The target was pectinesterase inhibitor 9 from Arabidopsis thaliana.

Target sequence: TPNRSESDQFIVSSCQTTQYPSLCVHTLSAYATKIRHNNDQDLAQTALIISLARAKSVTIFVAKLTKETPKFKRREYLAIKDCIEVLGNSVDRLAQSVKELARAGHAVASEDFMWKMSNVQTWVSAALTDETTCLDGFSERAMGGKVKRLIRYKVVHVAQVTSNALALVNQFAEKRSVKFP

Starting minibinder sequence: DRELLRLLREAQREIRRAARRAVRRVRRRGLGRRRAARKIRALTIILDHYALEAAEIRRRIRRDGDRSADDRAIARLEILDLFRAHREVIIELA

A model of the two together, with the target as the first chain:
């Protein structure tokens, strides 16, 4: 089991380059004992798993909330349905990314590693775009109120976690690529 | 509030059971040592993440004691859907 103090320092250092460094540290510090010392793959993998779990939770929550509170105007309802669809796409991309990143860590040839990491980077980036596309759908003024704010809050949070995960994936890819002379 | 906290505790017990079942399933599949360990690690991370999310919901329930019927319904939905989502992720990654 990794030394807690050393893992904490690794997490803080790695998070400095992310778009949301405080969120990055807060999100990952709970898992410090599960991240091997100086293991960039463990860090990126953990961040992606968390992003997947949050994206799935938000998708299900938004879908059920819409069904349970049928007070939306038709335009609002359609915007929410579009958001549920793109969030579902994000979940699919994040699940693919979690599995592909695990496979990339065992790549023997640099071409295989680079190909797999390119897939992960592409899919996580697409997932982030889907999450921000959902947020764009809430630009309509008629979607005011507590429900809209709750949905927006949850989607913003998952987008920030996904953004940080992408940055950590990029760091892993860069560091491992240098080691293939 | 008491009912929401009870629901949250029950959901957490169920997610722990789901994770234990998934770990047993991974161990029975005859996967290589490294692949099985990676899957079990992912399941452990999901379980820990669920616990953190549940703790945050618990804090909000205790802090925001004056809830309307609508707010209580939203809280109930949040608890049940958090559980369902994590159960589905456990199955996906197992």
């Amino acid at each position: 089991t990794p030394n807690r103090s050393e893992s904490d320092q690794f997490i803080v250092s790695s998070c400095q380059t992310t778009q949301y460094p405080s969120l990055c540290v807060h999100t990952l510090s709970a898992y410090a004992t599960k991240i091997r010392h100086n293991n960039d793959q463990d860090l990126a993998q953990t961040a992606l798993i968390i992003s997947l779990a949050r994206a799935k939770s938000v998708t299900i929550f938004v879908a059920k909330l819409t069904k349970e509170t049928p007070k939306f105007k038709r335009r609002e309802y359609l915007a929410i349905k579009d958001c549920i669809e793109v969030l579902g796409n994000s979940v699919d991309r994040l699940a693919q990314s979690v599995k592909e990143l695990a496979r990339a860590g065992h790549a023997v040839a640099s071409e295989d590693f680079m190909w797999k990491m390119s897939n992960v980077q592409t899919w996580v980036s697409a997932a982030l775009t889907d999450e921000t596309t959902c947020l764009d759908g809430f630009s309509e003024r008629a979607m005011g109120g507590k429900v809209k704010r709750l949905i927006r809050y949850k989607v913003v949070h998952v987008a920030q976690v996904t953004s940080n995960a992408l940055a950590l994936v990029n760091q892993f890819a860069e560091k491992r690529s240098v080691k293939f002379p | 509030d008491r009912e929401l906290l009870r629901l949250l505790r029950e959901a957490q017990r169920e997610i722990r059971r789901a994770a234990r079942r998934a770990v047993r399933r991974v161990r029975r599949r005859g996967l290589g040592r490294r692949r099985a360990a990676r899957k079990i690690r992912a399941l452990t991370i999901i379980l820990d993440h669920y616990a953190l999310e549940a703790a945050e919901i618990r804090r909000r329930i205790r802090r925001d004691g004056d809830r309307s019927a609508d707010d209580r319904a939203i809280a109930r939905l949040e608890i049940l859907d958090l559980f369902r989502a994590h159960r589905e992720v456990i199955i996906e990654l197992a």

All structures and binding outcomes were computed, not measured, and may be mistaken.

## Step 1: D70N

Binder D70, in helix 3, only grazed target K71. Variant D70N showed a loss in predicted affinity, so the starting design remained the reference (the best design so far). N70 made no stable contact, and neighboring D71 lost its salt bridge to target K146, among other losses. Removing the charge may have weakened attraction to this lysine-bearing region.

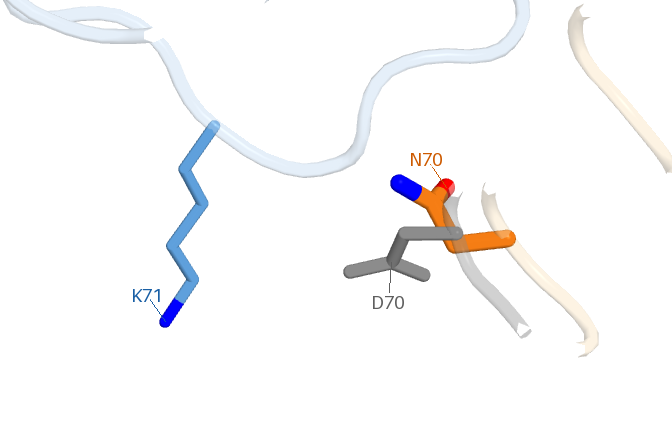
D70N near target K71, with the old side chain in gray, the new one in orange and the target in blue. Each close-up shows one of several predicted models, with close polar atoms joined by dashes; the text follows the consensus of the predictions, so the two can differ.

## Step 2: R87A

Binder R87, in helix 3, had no lasting contact with the target. R87A was predicted to strengthen binding and became the reference. A87 made no contact either, so direct interactions did not explain the gain. Shedding a positive charge may have suited a target surface rich in lysines.

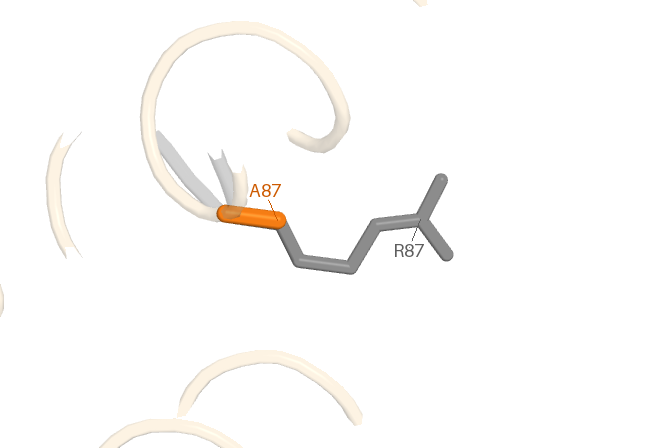
R87A, with no target residue near enough to draw.

## Step 3: R84L

Binder R84, in helix 3, lay against target I60. Versus the reference, the R84L variant was predicted to be a far weaker binder, and it was dropped. Leucine still met I60, but helix 2 contacts rearranged, and binder R41 lost its hydrogen bond to target T46. The local packing did not account for so large a loss.

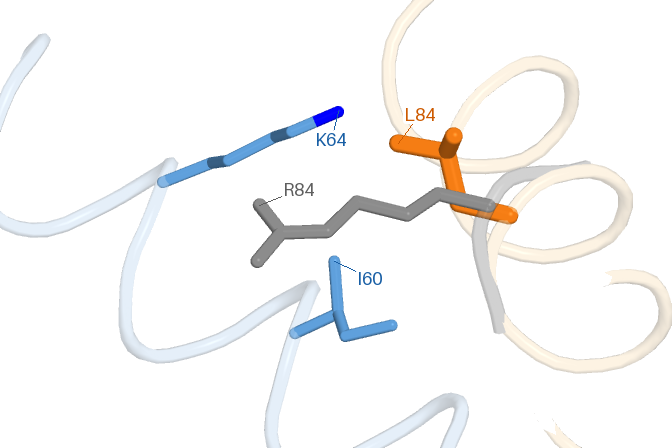
R84L beside target I60 and K64.

## Step 4: D71Y

Binder D71, in helix 3, formed a salt bridge with target K146. In the modelled complex, the D71Y variant bound far less favorably than the reference and was discarded. No reliable binding pose emerged. A bulky, neutral ring cannot replace a charge pair, which may have helped to position this end of the helix.

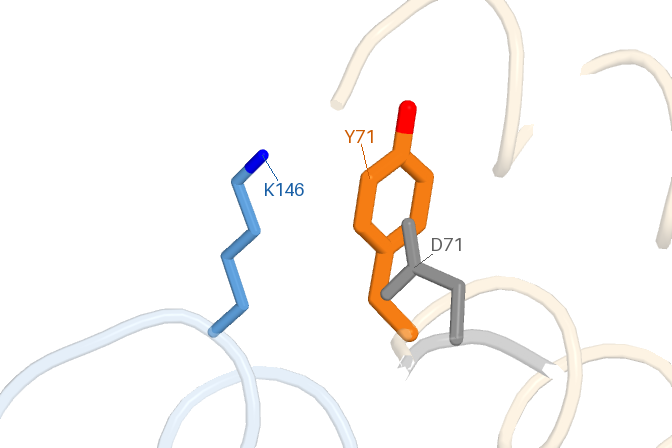
D71Y with target K146.

## Step 5: L82H

Binder L82, in helix 3, made only marginal contact with target S57. For the L82H variant, the interface was predicted to bind far worse, and leucine stayed. The variant could not be placed on the target with confidence. Leucine may have supported the binder's own helical packing, a role that polar histidine would fill poorly.

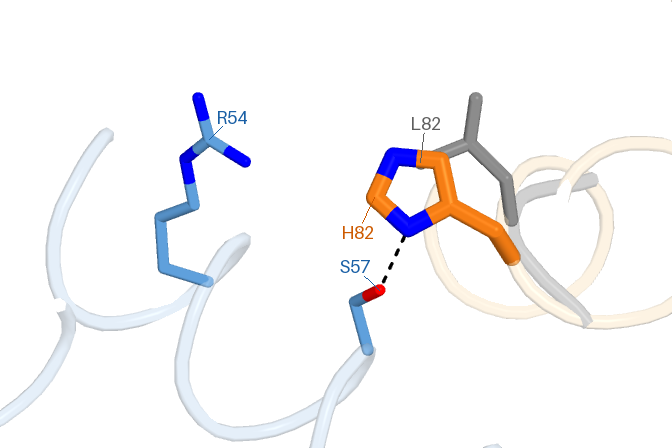
L82H with target R54 and S57.

## Step 6: A37G, H49D and R62L

All three replacements lay in binder helix 2. H49 hydrogen-bonded to target Y31 and rested against Y31 and R54, while binder A37 and R62 had no steady partners. When the three were introduced into the reference, predicted binding declined, and the set was rejected.

D49 formed a salt bridge with target R54, a backbone hydrogen bond to Y31 and a contact with I50, while binder G37 and L62 remained unengaged. Binder R41 lost its contacts with target K34, D42 and T46. Glycine may have loosened the helix, but the individual effects could not be separated.

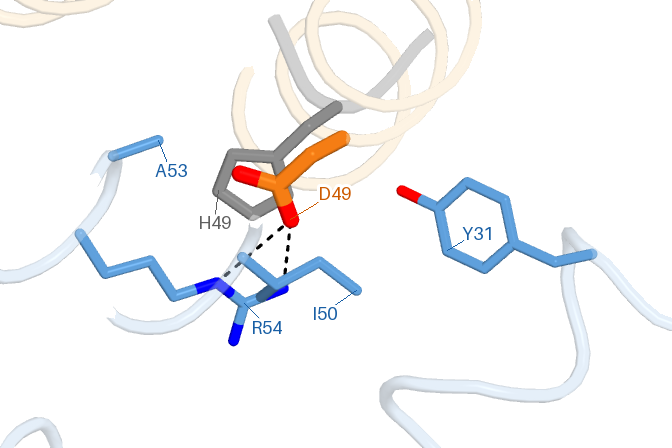
H49D among target Y31, I50, A53 and R54.

## Step 7: I45F

Binder I45, in helix 2, nestled among target Y31, T46 and I49. Variant I45F showed a large loss in computed affinity and was not kept. Its pose was too uncertain to assign contacts. The rigid aromatic ring was probably too large for the space that isoleucine occupied.

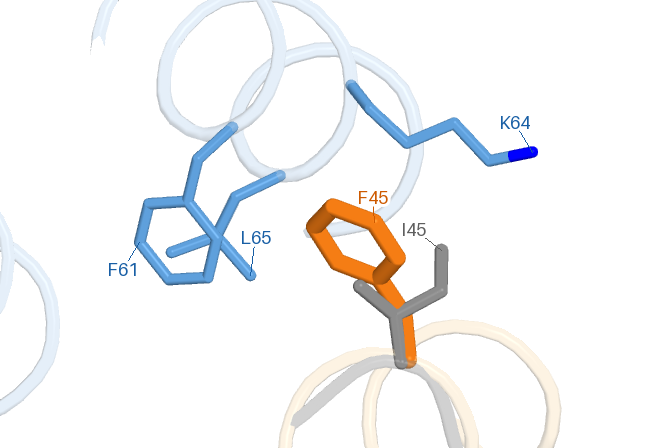
I45F, with the old binder overlaid on the new pose, and target F61, K64 and L65.

## Step 8: T44S, H49D and E56R

In binder helix 2, T44 brushed target K34, H49 engaged target Y31 and R54, and E56 had no stable contact. Together, T44S, H49D and E56R slightly strengthened predicted binding, and all entered the reference.

S44 hydrogen-bonded to target K34, and D49 again paired with target R54 and touched I50. Binder R56 and R41, however, sat near the like charges of target R54 and R36, respectively. The new polar bonds may have narrowly outweighed that repulsion. H49D had also appeared in the rejected set of step 6, and no single replacement could be credited.

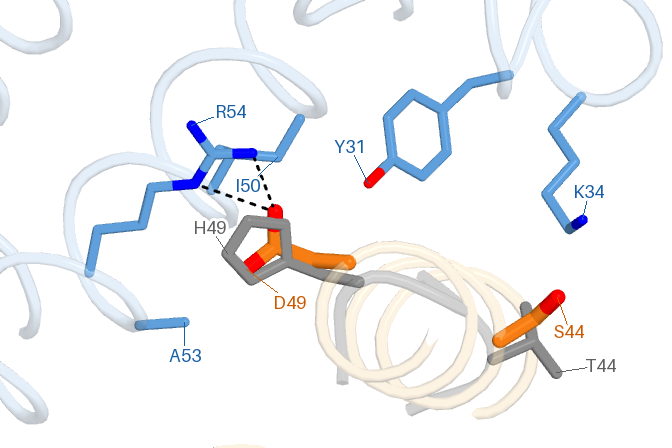
H49D and T44S with target Y31, K34, I50, A53 and R54.

## Step 9: D81S

Binder D81, in helix 3, contacted target I60, F61 and K64, forming a salt bridge with the last. Versus the reference, the D81S variant was predicted to be the stronger binder and took its place. Serine gave up K64, stayed against I60 and F61, and hydrogen-bonded to the F61 backbone. A small, neutral hydroxyl probably cost less to bury beside these hydrophobic residues than a carboxylate did.

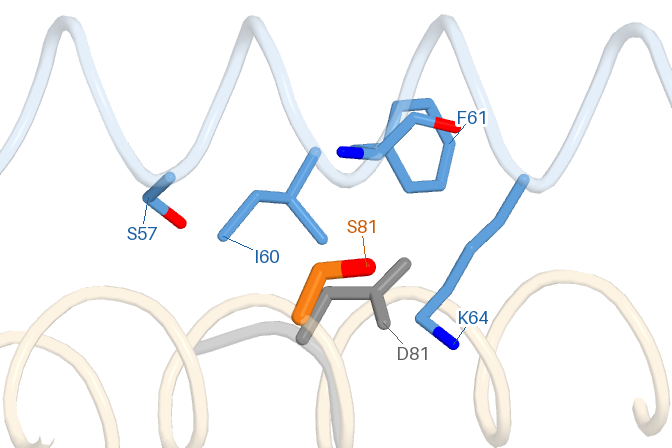
D81S with target S57, I60, F61 and K64.

## Step 10: I46V

Binder I46, in helix 2, leaned on target I49. In simulations of the complex, the I46V variant bound about as favorably as the reference, which was retained. The shorter valine scarcely reached I49, suggesting that this contact contributed little.

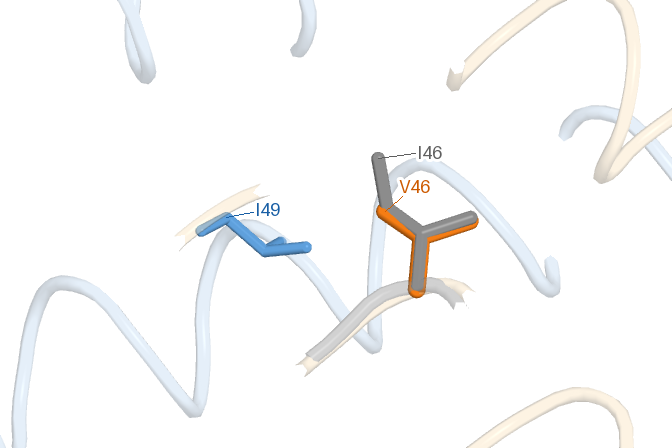
I46V next to target I49.

## Step 11: R41Q, I45L and S81H

In binder helix 2, R41 sat near the like charge of target R36, and I45 contacted target Y31, T46 and I49. In helix 3, S81 touched target I60 and F61 and bonded to the F61 backbone. For the combined variant, the modelled interface bound far worse, and none of the replacements was kept.

Q41 hydrogen-bonded to the backbone of target K34, and L45 added K34 to its packing partners. H81 reached target K64 but lost the bond to F61, and binder S44 lost its bond to target K34. Those losses, or crowding by histidine, may have been responsible, though no replacement was tested alone.

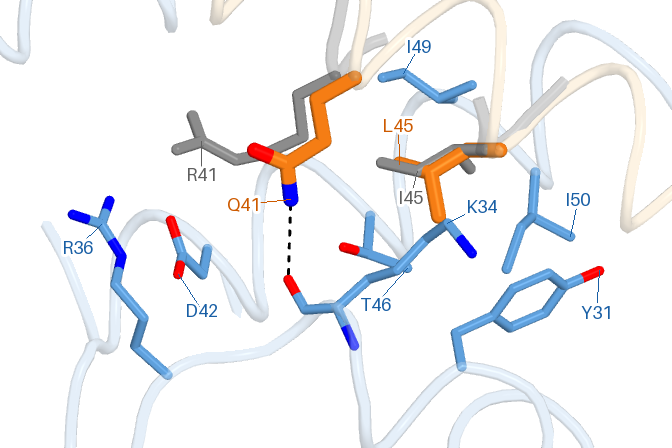
I45L and R41Q with target Y31, K34, R36, D42, T46, I49 and I50.

## Step 12: A73L

Binder A73, in helix 3, made no consistent target contact. When A73L was introduced, predicted binding held roughly steady, and the reference stood. Leucine reached target T69, while binder D49 lost its backbone bond to target Y31 and its contact with I50. Gains and losses may have cancelled.

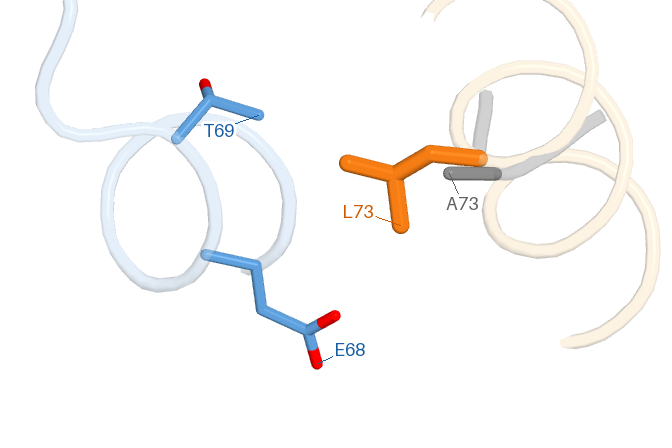
A73L near target E68 and T69.

## Step 13: E92A

Binder E92, near the end of helix 3, formed a salt bridge with target K99. Variant E92A showed essentially no change in predicted affinity and was not adopted. A92 made a backbone hydrogen bond to K99 instead. Either that bond compensated or the salt bridge was worth little, as is common near solvent.

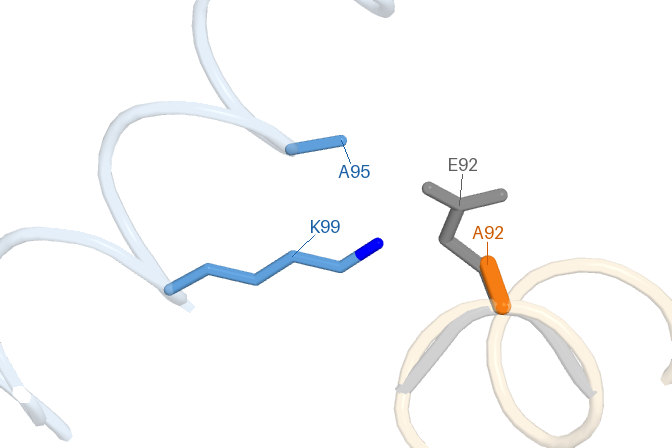
E92A with target A95 and K99.

## Step 14: E88Y

Binder E88, in helix 3, lay along target K56 and paired with its charge. E88Y left computed binding about unchanged, so glutamate stayed. Tyrosine rested against target K56 and V91, and the added packing may have offset the lost salt bridge.

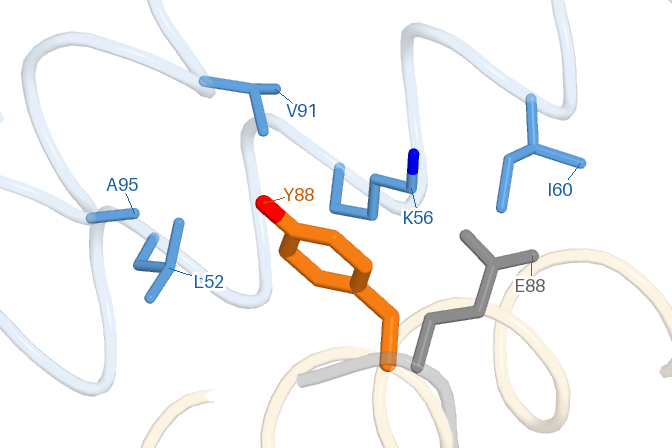
E88Y with target L52, K56, I60, V91 and A95.

## Final design and target preferences

The best design was the reference from step 9, carrying T44S, H49D, E56R, D81S and R87A. It was predicted to bind far better than the starting design, with a confidently modelled interface.

Final sequence: DRELLRLLREAQREIRRAARRAVRRVRRRGLGRRRAARKIRALSIILDDYALEAARIRRRIRRDGDRSADDRAIARLEILSLFRAHAEVIIELA

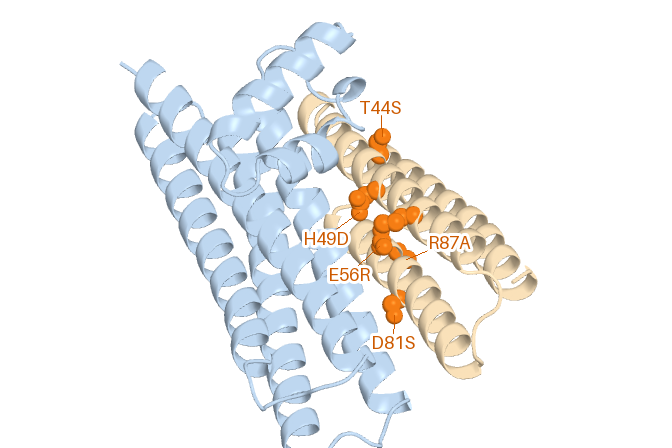
The final complex, with the target in pale blue, the binder in pale orange and the side chains that differ from the start as orange spheres.

The predictions favored two helices combining hydrophobic packing with acidic partners for the target's basic residues. On binder helix 2, they favored isoleucine at 45 against target Y31, T46 and I49. Binder S44 and D48 engaged target K34, and binder D49 and E53 paired with target R54, although none of these four was tested alone.

On binder helix 3, the predictions favored aspartates at 70 and 71, the latter facing target K146, and a small hydrogen-bond donor at 81 beside target F61. They also favored leucine at 82, arginine at 84 and alanine over arginine at 87. Binder L77, V89 and L93 supplied further hydrophobic packing but were never varied, while positions 46, 73, 88 and 92 each tolerated the replacement tried.

The changes to avoid, on these predictions, were aromatic bulk at binder positions 45 and 71, loss of the charge at 70, histidine at 82 and possibly 81, and leucine at 84.